The surface that the binder comes to cover is mostly helical, with a few loop residues and a small piece of strand at its edges. It belongs to a Dabb family protein from Clostridia, and the sequence used here may be one domain of that protein. The binder is a nanobody of 120 residues, with three variable loops, CDR1, CDR2 and CDR3, set on a framework.

Target sequence: MVKHIILWKLKEEYNTDEVKNGIKEGLEGLMGNIPGLLEISVQTEKLESSTADVMLYSVFEDEAALRGYAVHPSHVEVANSKVRPFTESRYCMDFSE

Starting nanobody: QVQLVESGGGLVQPGGSLRLSCAASGFTGSILGMSWVRQAPGEGFEWVSSILEDGIILDGDSAKGRFTTSRDDAKNTLYLQMSNLQPEDTGVYYCATATLIGRYYVPLSWGQGTQVTVSS

The predicted pose of the binder on its target:
């Protein structure tokens, strides 16, 4: 299994519940539509000690499934409309188990 | 500017075959993959298949057992060989490509589509 974890910092003017909910609904809505996607969740509520604003936790069958997700039109549309316009920074960690 | 031109659609009887083509040009970044997507009348988009930069093919449920995706790198052309077509396969078939520009930007480009109609 492959895990795909992303931490985002949102642009200050877009750090709102509306934007966070859009990211959560958009990405979690991909469940069932992406081959080899096993789990997907977006955490938008955080403790004040957090330095990031939004976290993606996702699990894929293998690396090919993760690469397919990266190019899948449904995912790219969500990323370009709900995520990238509103994010300031992105850190990604992909690992196998 | 990426340009994608689909062709090969048409009217076919149930059980028939069609081969769709997508000619691609104007790439300005690294190609991550190419996909076939379709839209039936009054429906949302349905992903059909993708081919990754290294040639790995990922098929959606609609493609398994009936449709074959391939790519001719020399011509920058994506193909969808469809067989045993049924009325529920009717729709507009689009070619889409995801490219990586810089570190993070992944624009999605679409063609204008080619109509497939399966009807007796």
């Amino acid at each position: 299994m492959v895990k795909h974890i992303i931490l985002w910092k949102l642009k200050e003017e877009y750090n709102t519940d509306e934007v966070k909910n859009g990211i959560k609904e958009g990405l979690e809505g991909l469940m069932g539509n992406i081959p080899g996607l096993l789990e997907i969740s977006v955490q938008t509520e955080k403790l004040e000690s957090s330095t990031a604003d939004v976290m993606l936790y996702s699990v894929f069958e293998d690396e090919a499934a993760l690469r397919g997700y990266a190019v899948h039109p449904s995912h790219v549309e969500v990323a370009n409309s709900k995520v990238r316009p509103f994010t300031e920074s992105r850190y990604c960690m992909d690992f196998s188990e | 500017q990426v340009q994608l031109v689909e062709s090969g659609g048409g009217l076919v009887q149930p059980g028939g075959s069609l081969r769709l083509s997508c000619a691609a040009s104007g790439f300005t970044g690294s190609i991550l993959g190419m996909s076939w997507v379709r839209q039936a009348p009054g429906e949302g988009f349905e992903w059909v298949s993708s081919i990754l930069e290294d040639g790995i093919i990922l098929d959606g449920d609609s493609a398994k057992g009936r449709f074959t995706t391939s790519r001719d790198d020399a011509k920058n052309t994506l193909y969808l060989q469809m067989s045993n077509l049924q009325p529920e396969d009717t729709g507009v078939y689009y070619c889409a490509t995801a490219t990586l520009i810089g570190r993070y930007y992944v624009p999605l480009s679409w063609g204008q589509g080619t109509q497939v109609t399966v009807s007796s």

Residues are numbered sequentially along each chain, not by an antibody numbering scheme. Every structure and binding effect described here is computed, and however believable, none has been measured. Each variant is built from, and compared with, the best design so far, called the parent sequence. The starting nanobody has no reliable placement on the target, so we cannot say what its residues touch.

We begin with S35G, which removes the small hydroxyl-bearing side chain of the binder's Ser35, in CDR1. The substitution is predicted to be harmful. The variant's position on the target is also uncertain, so contacts offer no explanation, although glycine can loosen a backbone.

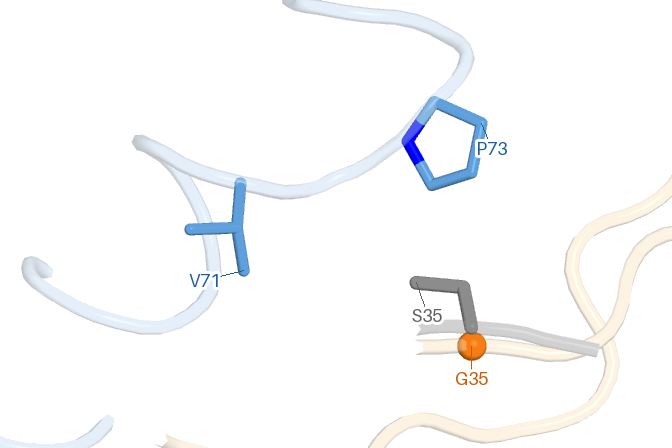
Close-up of S35G near target Val71 and Pro73, with the old side chain in gray, the new one in orange and the target's residues in blue. Only one of the repeated predictions is pictured each time, with dashes for its possible hydrogen bonds; a bond that most other predictions lack is treated as absent in the text.

L108R exchanges the hydrophobic Leu108 of CDR3 for a long, positively charged arginine. This variant is predicted to bind more weakly. It has no dependable pose, and we can only suspect that the position is poorly suited to a charge.

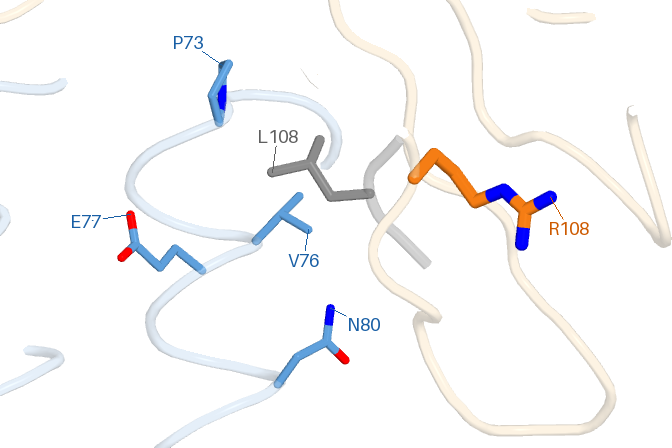
L108R, shown with target Pro73, Val76, Glu77 and Asn80.

At the same position, L108F replaces the leucine with an aromatic ring. The change is predicted to be harmless, with no gain either, and the parent sequence is kept. The pose remains unresolved, but the two results together suggest that position 108 tolerates a different shape better than a loss of hydrophobic character.

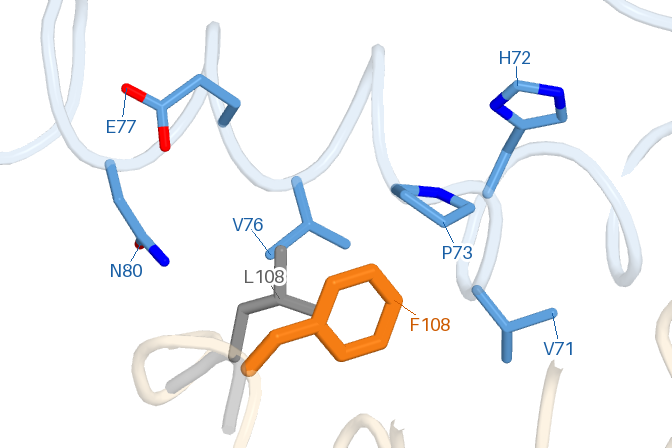
L108F beside the target stretch from Val71 to Pro73, along with Val76, Glu77 and Asn80.

Two substitutions come together in the next variant: L32I moves the branch point of a CDR1 side chain, and D54F turns an acidic CDR2 residue into an aromatic one. Weaker binding is predicted. With no trustworthy contacts to examine, we cannot assign the loss to either.

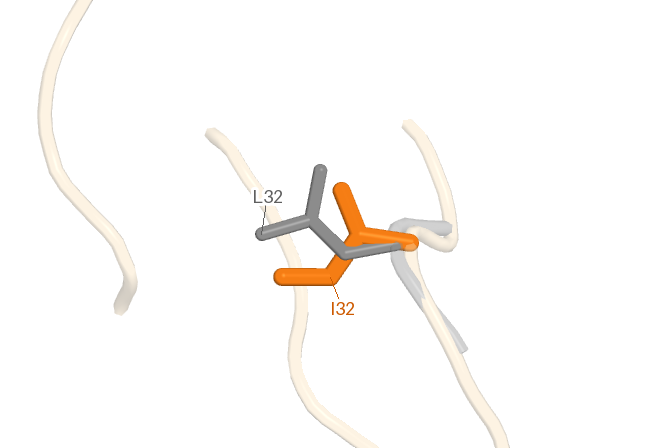
L32I, with the old binder laid onto the new pose and no target residue close enough to be drawn.

Within CDR3, Y104R trades an aromatic residue for a basic one, while V106P puts a backbone-restricting proline in place of valine. The pair is predicted to leave binding about the same and is not retained. The complex is still ill defined; both changes may be tolerated, or their effects may cancel.

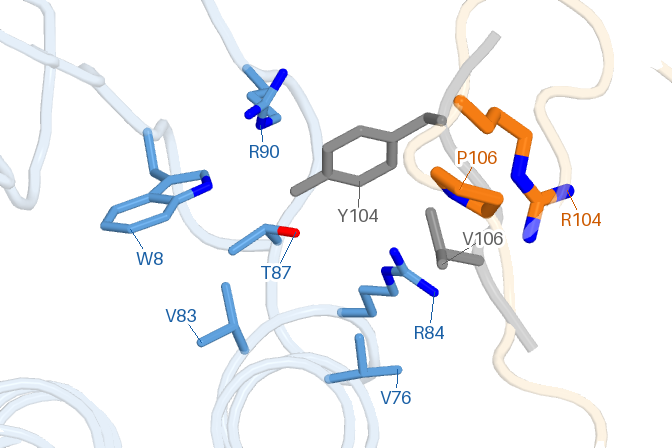
Y104R and V106P, with target Trp8, Val76, Val83, Arg84, Thr87 and Arg90.

Also in CDR3, A98L enlarges a small alanine and P107T replaces a rigid proline with a polar threonine. Together they are predicted to be harmful. Crowding at 98 or a change of loop shape at 107 could be responsible, but there is no settled pose in which to check.

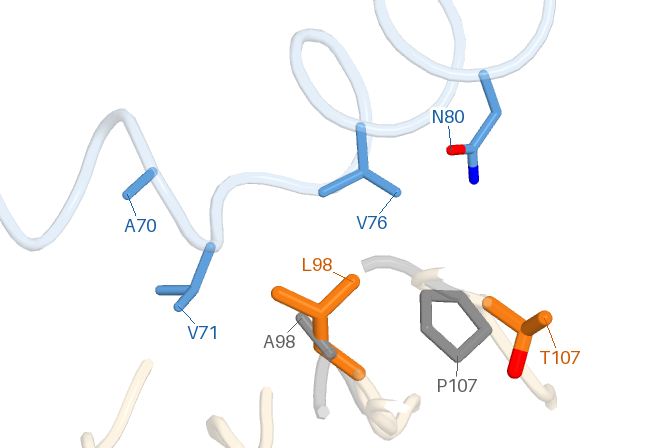
A98L and P107T, with target Ala70, Val71, Val76 and Asn80.

V106E places a negative charge where CDR3 has a compact, hydrophobic valine. Its predicted effect is neutral, so the valine stays. The nanobody still finds no definite position, and the result says little about what surrounds this side chain.

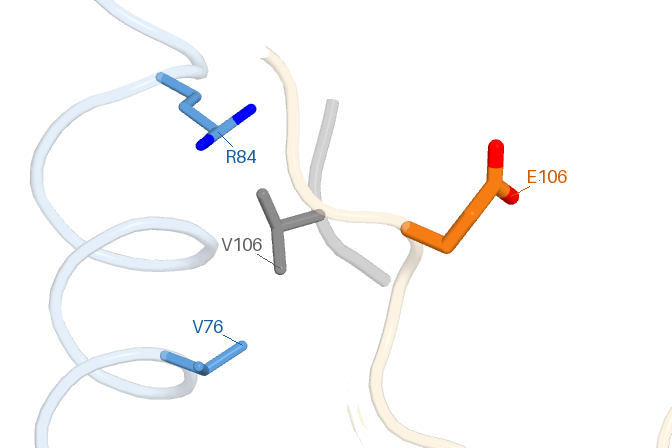
V106E, shown with target Val76 and Arg84.

Now D54Y puts a tyrosine in place of the CDR2 aspartate, and Y104T shrinks a CDR3 tyrosine to threonine. The variant is predicted to bind more weakly, again without a credible pose. Both variants that replace Asp54 with an aromatic residue lose ground, which hints that the acid is useful, though each carries a second substitution.

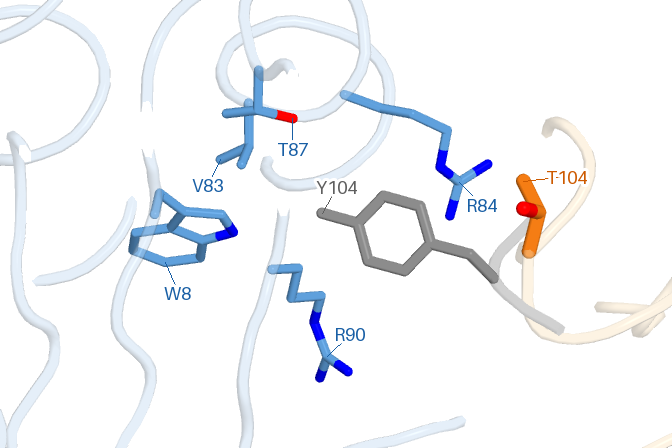
Y104T, with target Trp8, Val83, Arg84, Thr87 and Arg90.

L52Y swaps the aliphatic Leu52 of CDR2 for a larger ring bearing a hydroxyl. This substitution is predicted to be harmful. The added bulk or polarity may be unwelcome, but the model is too uncertain to show which.

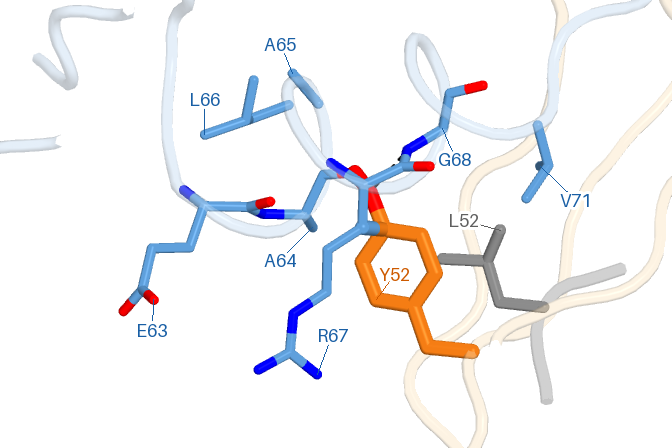
L52Y alongside target residues Glu63 through Gly68 and Val71.

Further along CDR2, L58T makes Leu58 shorter and more polar. The prediction is for weaker binding. Loss of hydrophobic surface is a possible cause, although no reliable contacts are available to support it.

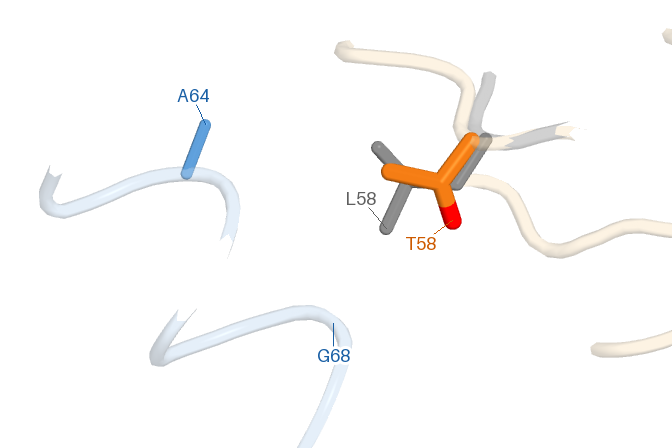
L58T, shown with target Ala64 and Gly68.

Y104Q, on its own, replaces the ring of the CDR3 tyrosine with a flexible amide. It is predicted to be harmless but no improvement, and the starting design remains the parent sequence. With the placement still in doubt, we learn only that the ring is dispensable in this background.

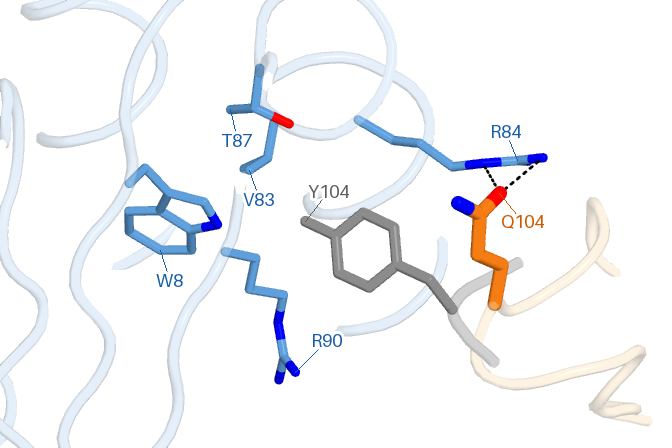
Y104Q among target Trp8, Val83, Arg84, Thr87 and Arg90.

P107D replaces the CDR3 proline, which has no known contacts, with a short, negatively charged aspartate. The variant is predicted to bind far more tightly and becomes the parent sequence. The nanobody now takes up a defined position, yet Asp107 itself makes no consistent contact with the target, so direct contacts do not explain the gain. Releasing the proline's constraint may let CDR3 adopt a better shape, and the negative charge may suit a surface that carries arginines. The earlier loss with threonine here does not separate these ideas, because A98L accompanied it.

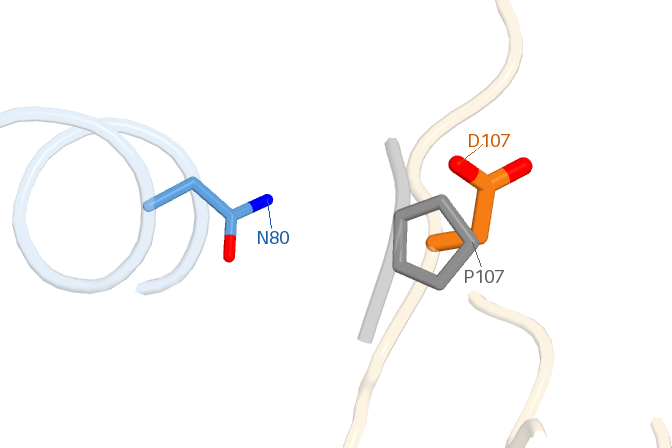
P107D, shown with target Asn80.

In this parent sequence, the binder's Leu52 rests against Arg67 and Val71 of the target. L52Q gives it a polar side chain of similar size. The substitution is predicted to be very harmful. Gln52 still lies against Arg67, and it forms hydrogen bonds to that residue and to the backbone of target Ala64, but the contact with Val71 is gone. Polar groups must give up bound water to enter an interface, so the new bonds probably fail to repay both that cost and the lost hydrophobic packing.

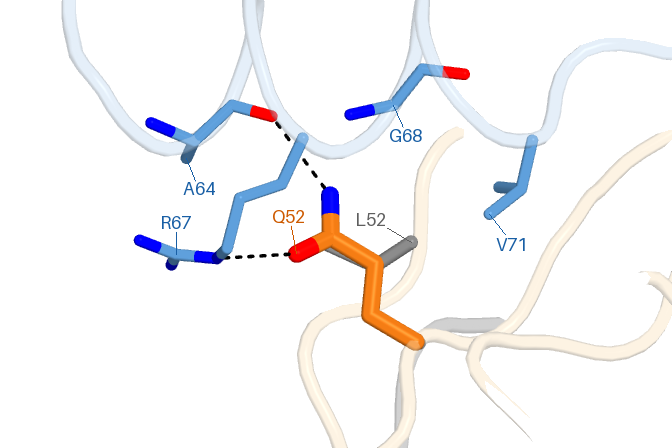
L52Q, with target Ala64, Arg67, Gly68 and Val71.

L52D replaces the same leucine, and its packing against target Arg67 and Val71, with a short acid. Much weaker binding is predicted, and the complex loses its defined pose. Although aspartate could in principle pair with Arg67, the leucine seems to be needed as a nonpolar partner for Val71 and perhaps for the hydrocarbon stem of the arginine.

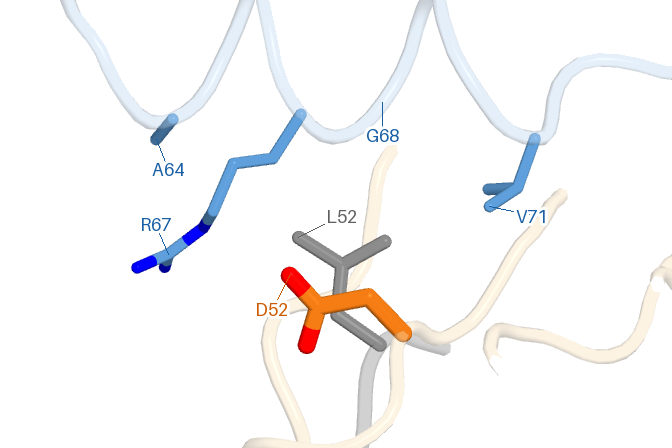
L52D, with target Ala64, Arg67, Gly68 and Val71.

L52R and L58K bring positive charges into CDR2, where Leu52 lies on target Arg67 and Val71 and Leu58 only grazes target Ala64 and Gly68. This variant is predicted to bind far more weakly and can no longer be placed reliably. Repulsion from Arg67 and loss of nonpolar contact are both plausible causes. The substitutions cannot be judged separately, but the result agrees with the preference for leucine over tyrosine, glutamine and aspartate at 52.

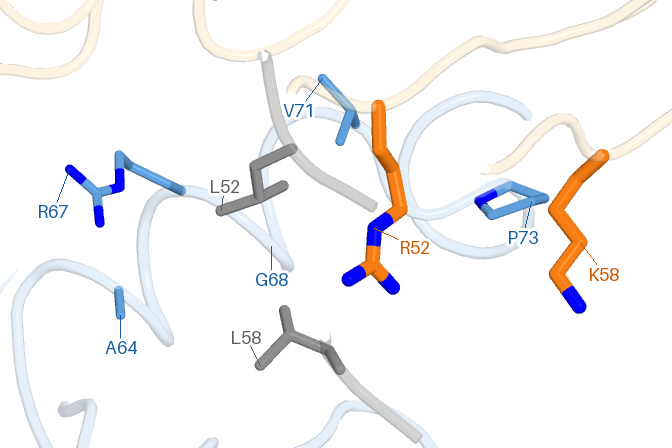
L52R and L58K, with target Ala64, Arg67, Gly68, Val71 and Pro73.

Back in CDR3, Tyr105 leans on the target's Arg84, and Y105W enlarges its ring system. The substitution is predicted to be very helpful and is carried into the parent sequence. Trp105 keeps the contact with Arg84 and also reaches target Val83. Elsewhere, the binder's Asp107 gains a salt bridge to Arg84, and its Leu58 settles against target Gly68. The broad indole likely covers the valine and the arginine together, and may seat the nanobody so that other residues meet their partners.

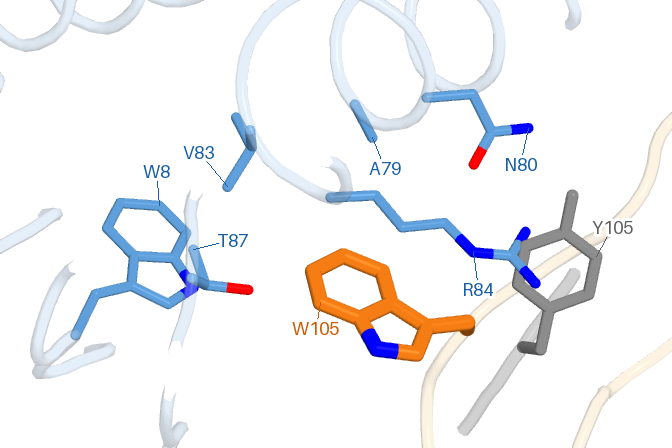
Y105W, with target Trp8, Ala79, Asn80, Val83, Arg84 and Thr87.

W105Q takes that tryptophan, in contact with target Val83 and Arg84, to a slimmer polar side chain. The variant is predicted to bind more weakly, so tryptophan stays. Gln105 still touches Arg84, but the Val83 contact disappears, as does the salt bridge from the binder's Asp107. Tyrosine and glutamine both lack these interactions, which supports the inference that a large nonpolar surface at 105 helps organize this part of the interface.

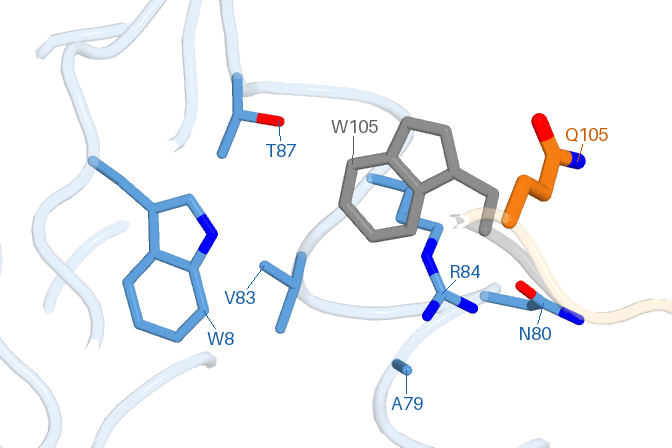
W105Q, with target Trp8, Ala79, Asn80, Val83, Arg84 and Thr87.

L58F enlarges the CDR2 leucine that sits on target Gly68, while I101V shortens a CDR3 isoleucine that only brushes target Arg84. The pair is predicted to be helpful, and both substitutions enter the parent sequence. Phe58 spreads across target Pro35, Ala64, Ala65 and Gly68, whereas Val101 keeps the same glancing contact as before. Alanine and glycine leave a helix surface low and open, which suits a flat ring. That makes Phe58 the likelier source of the gain, but neither substitution is tested alone.

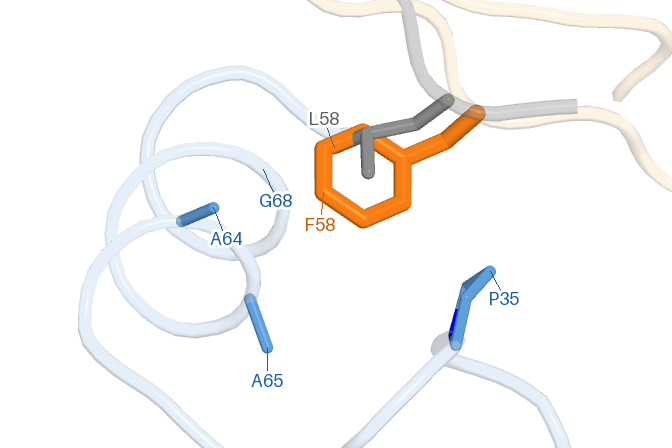
L58F, with target Pro35, Ala64, Ala65 and Gly68.

G33F adds a bulky ring to CDR1, where Gly33 just reaches target Val71, and Y104V shrinks the CDR3 tyrosine that lies against target Arg90. The combination is predicted to be very harmful, and the defined pose is lost. Phenylalanine may not fit where glycine approaches the helix, and valine may be too short to reach Arg90. Either could account for the loss. The earlier tolerance of glutamine at 104 is a weak guide, since that parent sequence had no settled pose.

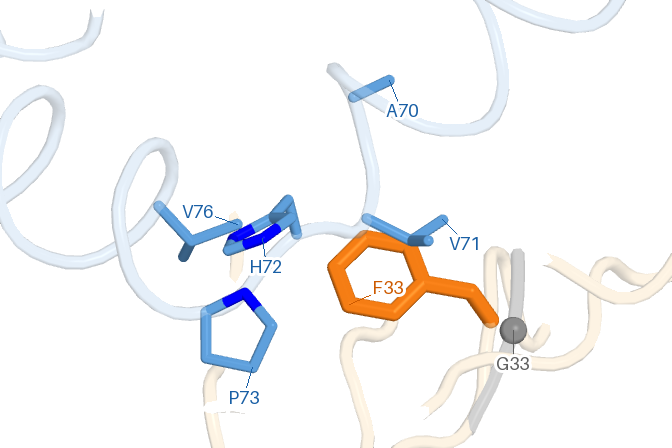
G33F, with the variant laid onto the earlier design's pose and target Ala70, Val71, His72, Pro73 and Val76 drawn.

The best design overall carries P107D, Y105W, L58F and I101V. It is predicted to bind far more tightly than the starting nanobody, and its interface is modelled with confidence.

Final nanobody: QVQLVESGGGLVQPGGSLRLSCAASGFTGSILGMSWVRQAPGEGFEWVSSILEDGIIFDGDSAKGRFTTSRDDAKNTLYLQMSNLQPEDTGVYYCATATLVGRYWVDLSWGQGTQVTVSS

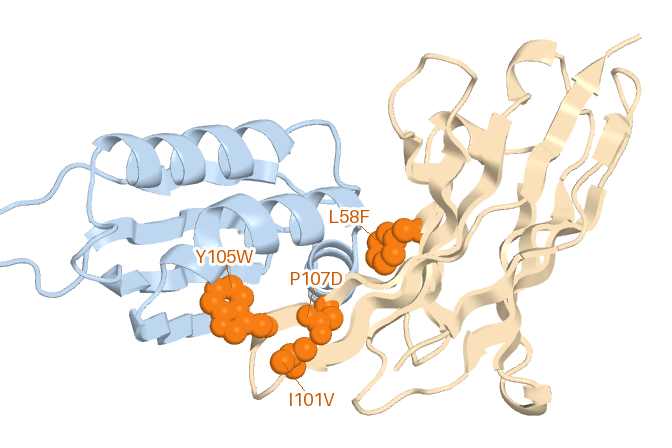
The whole final complex, with the target in pale blue, the binder in pale orange and the side chains that differ from the start as orange spheres.

What the predictions favor on this target is nonpolar packing along the helices, supported by acidic side chains beside the arginines. In CDR2, they favor leucine at 52 against target Arg67 and Val71, and a large hydrophobic residue at 58, where phenylalanine covers target Pro35, Ala64, Ala65 and Gly68. The binder's Glu53 and Asp54 both form salt bridges to Arg67, so the modelled charge pairing comes from the neighbors of 52 while the leucine supplies the packing.

In the middle of the site, the target's Pro73 meets the binder's Ser35, Val37, Trp47, Leu108 and Trp110, so framework residues take part alongside the loops. Trp47 also contacts target Pro35 and His72, and the binder's Ala98 lies against target Val71. Leu108 and Val106 cover target Val76, with the backbone of Val106 hydrogen-bonded to target Asn80. This region appears to want mostly nonpolar partners, though several of these positions are never varied and the others only before a pose emerges.

Around the target's Arg84, the predictions most clearly favor tryptophan at 105, which in the final model covers Val83, Arg84 and Thr87, together with aspartate in place of proline at 107 to form the salt bridge. The binder's Tyr104 extends the contact to target Arg90.

The predictions argue against polar or charged residues at 52, even ones that add hydrogen bonds, and against a smaller side chain at 105. With less certainty, because the variants lack a pose or combine substitutions, they also discourage tyrosine at 52, glycine at 35, arginine at 108, polar residues at 58, aromatic replacements for Asp54, and added bulk at 33 or 98.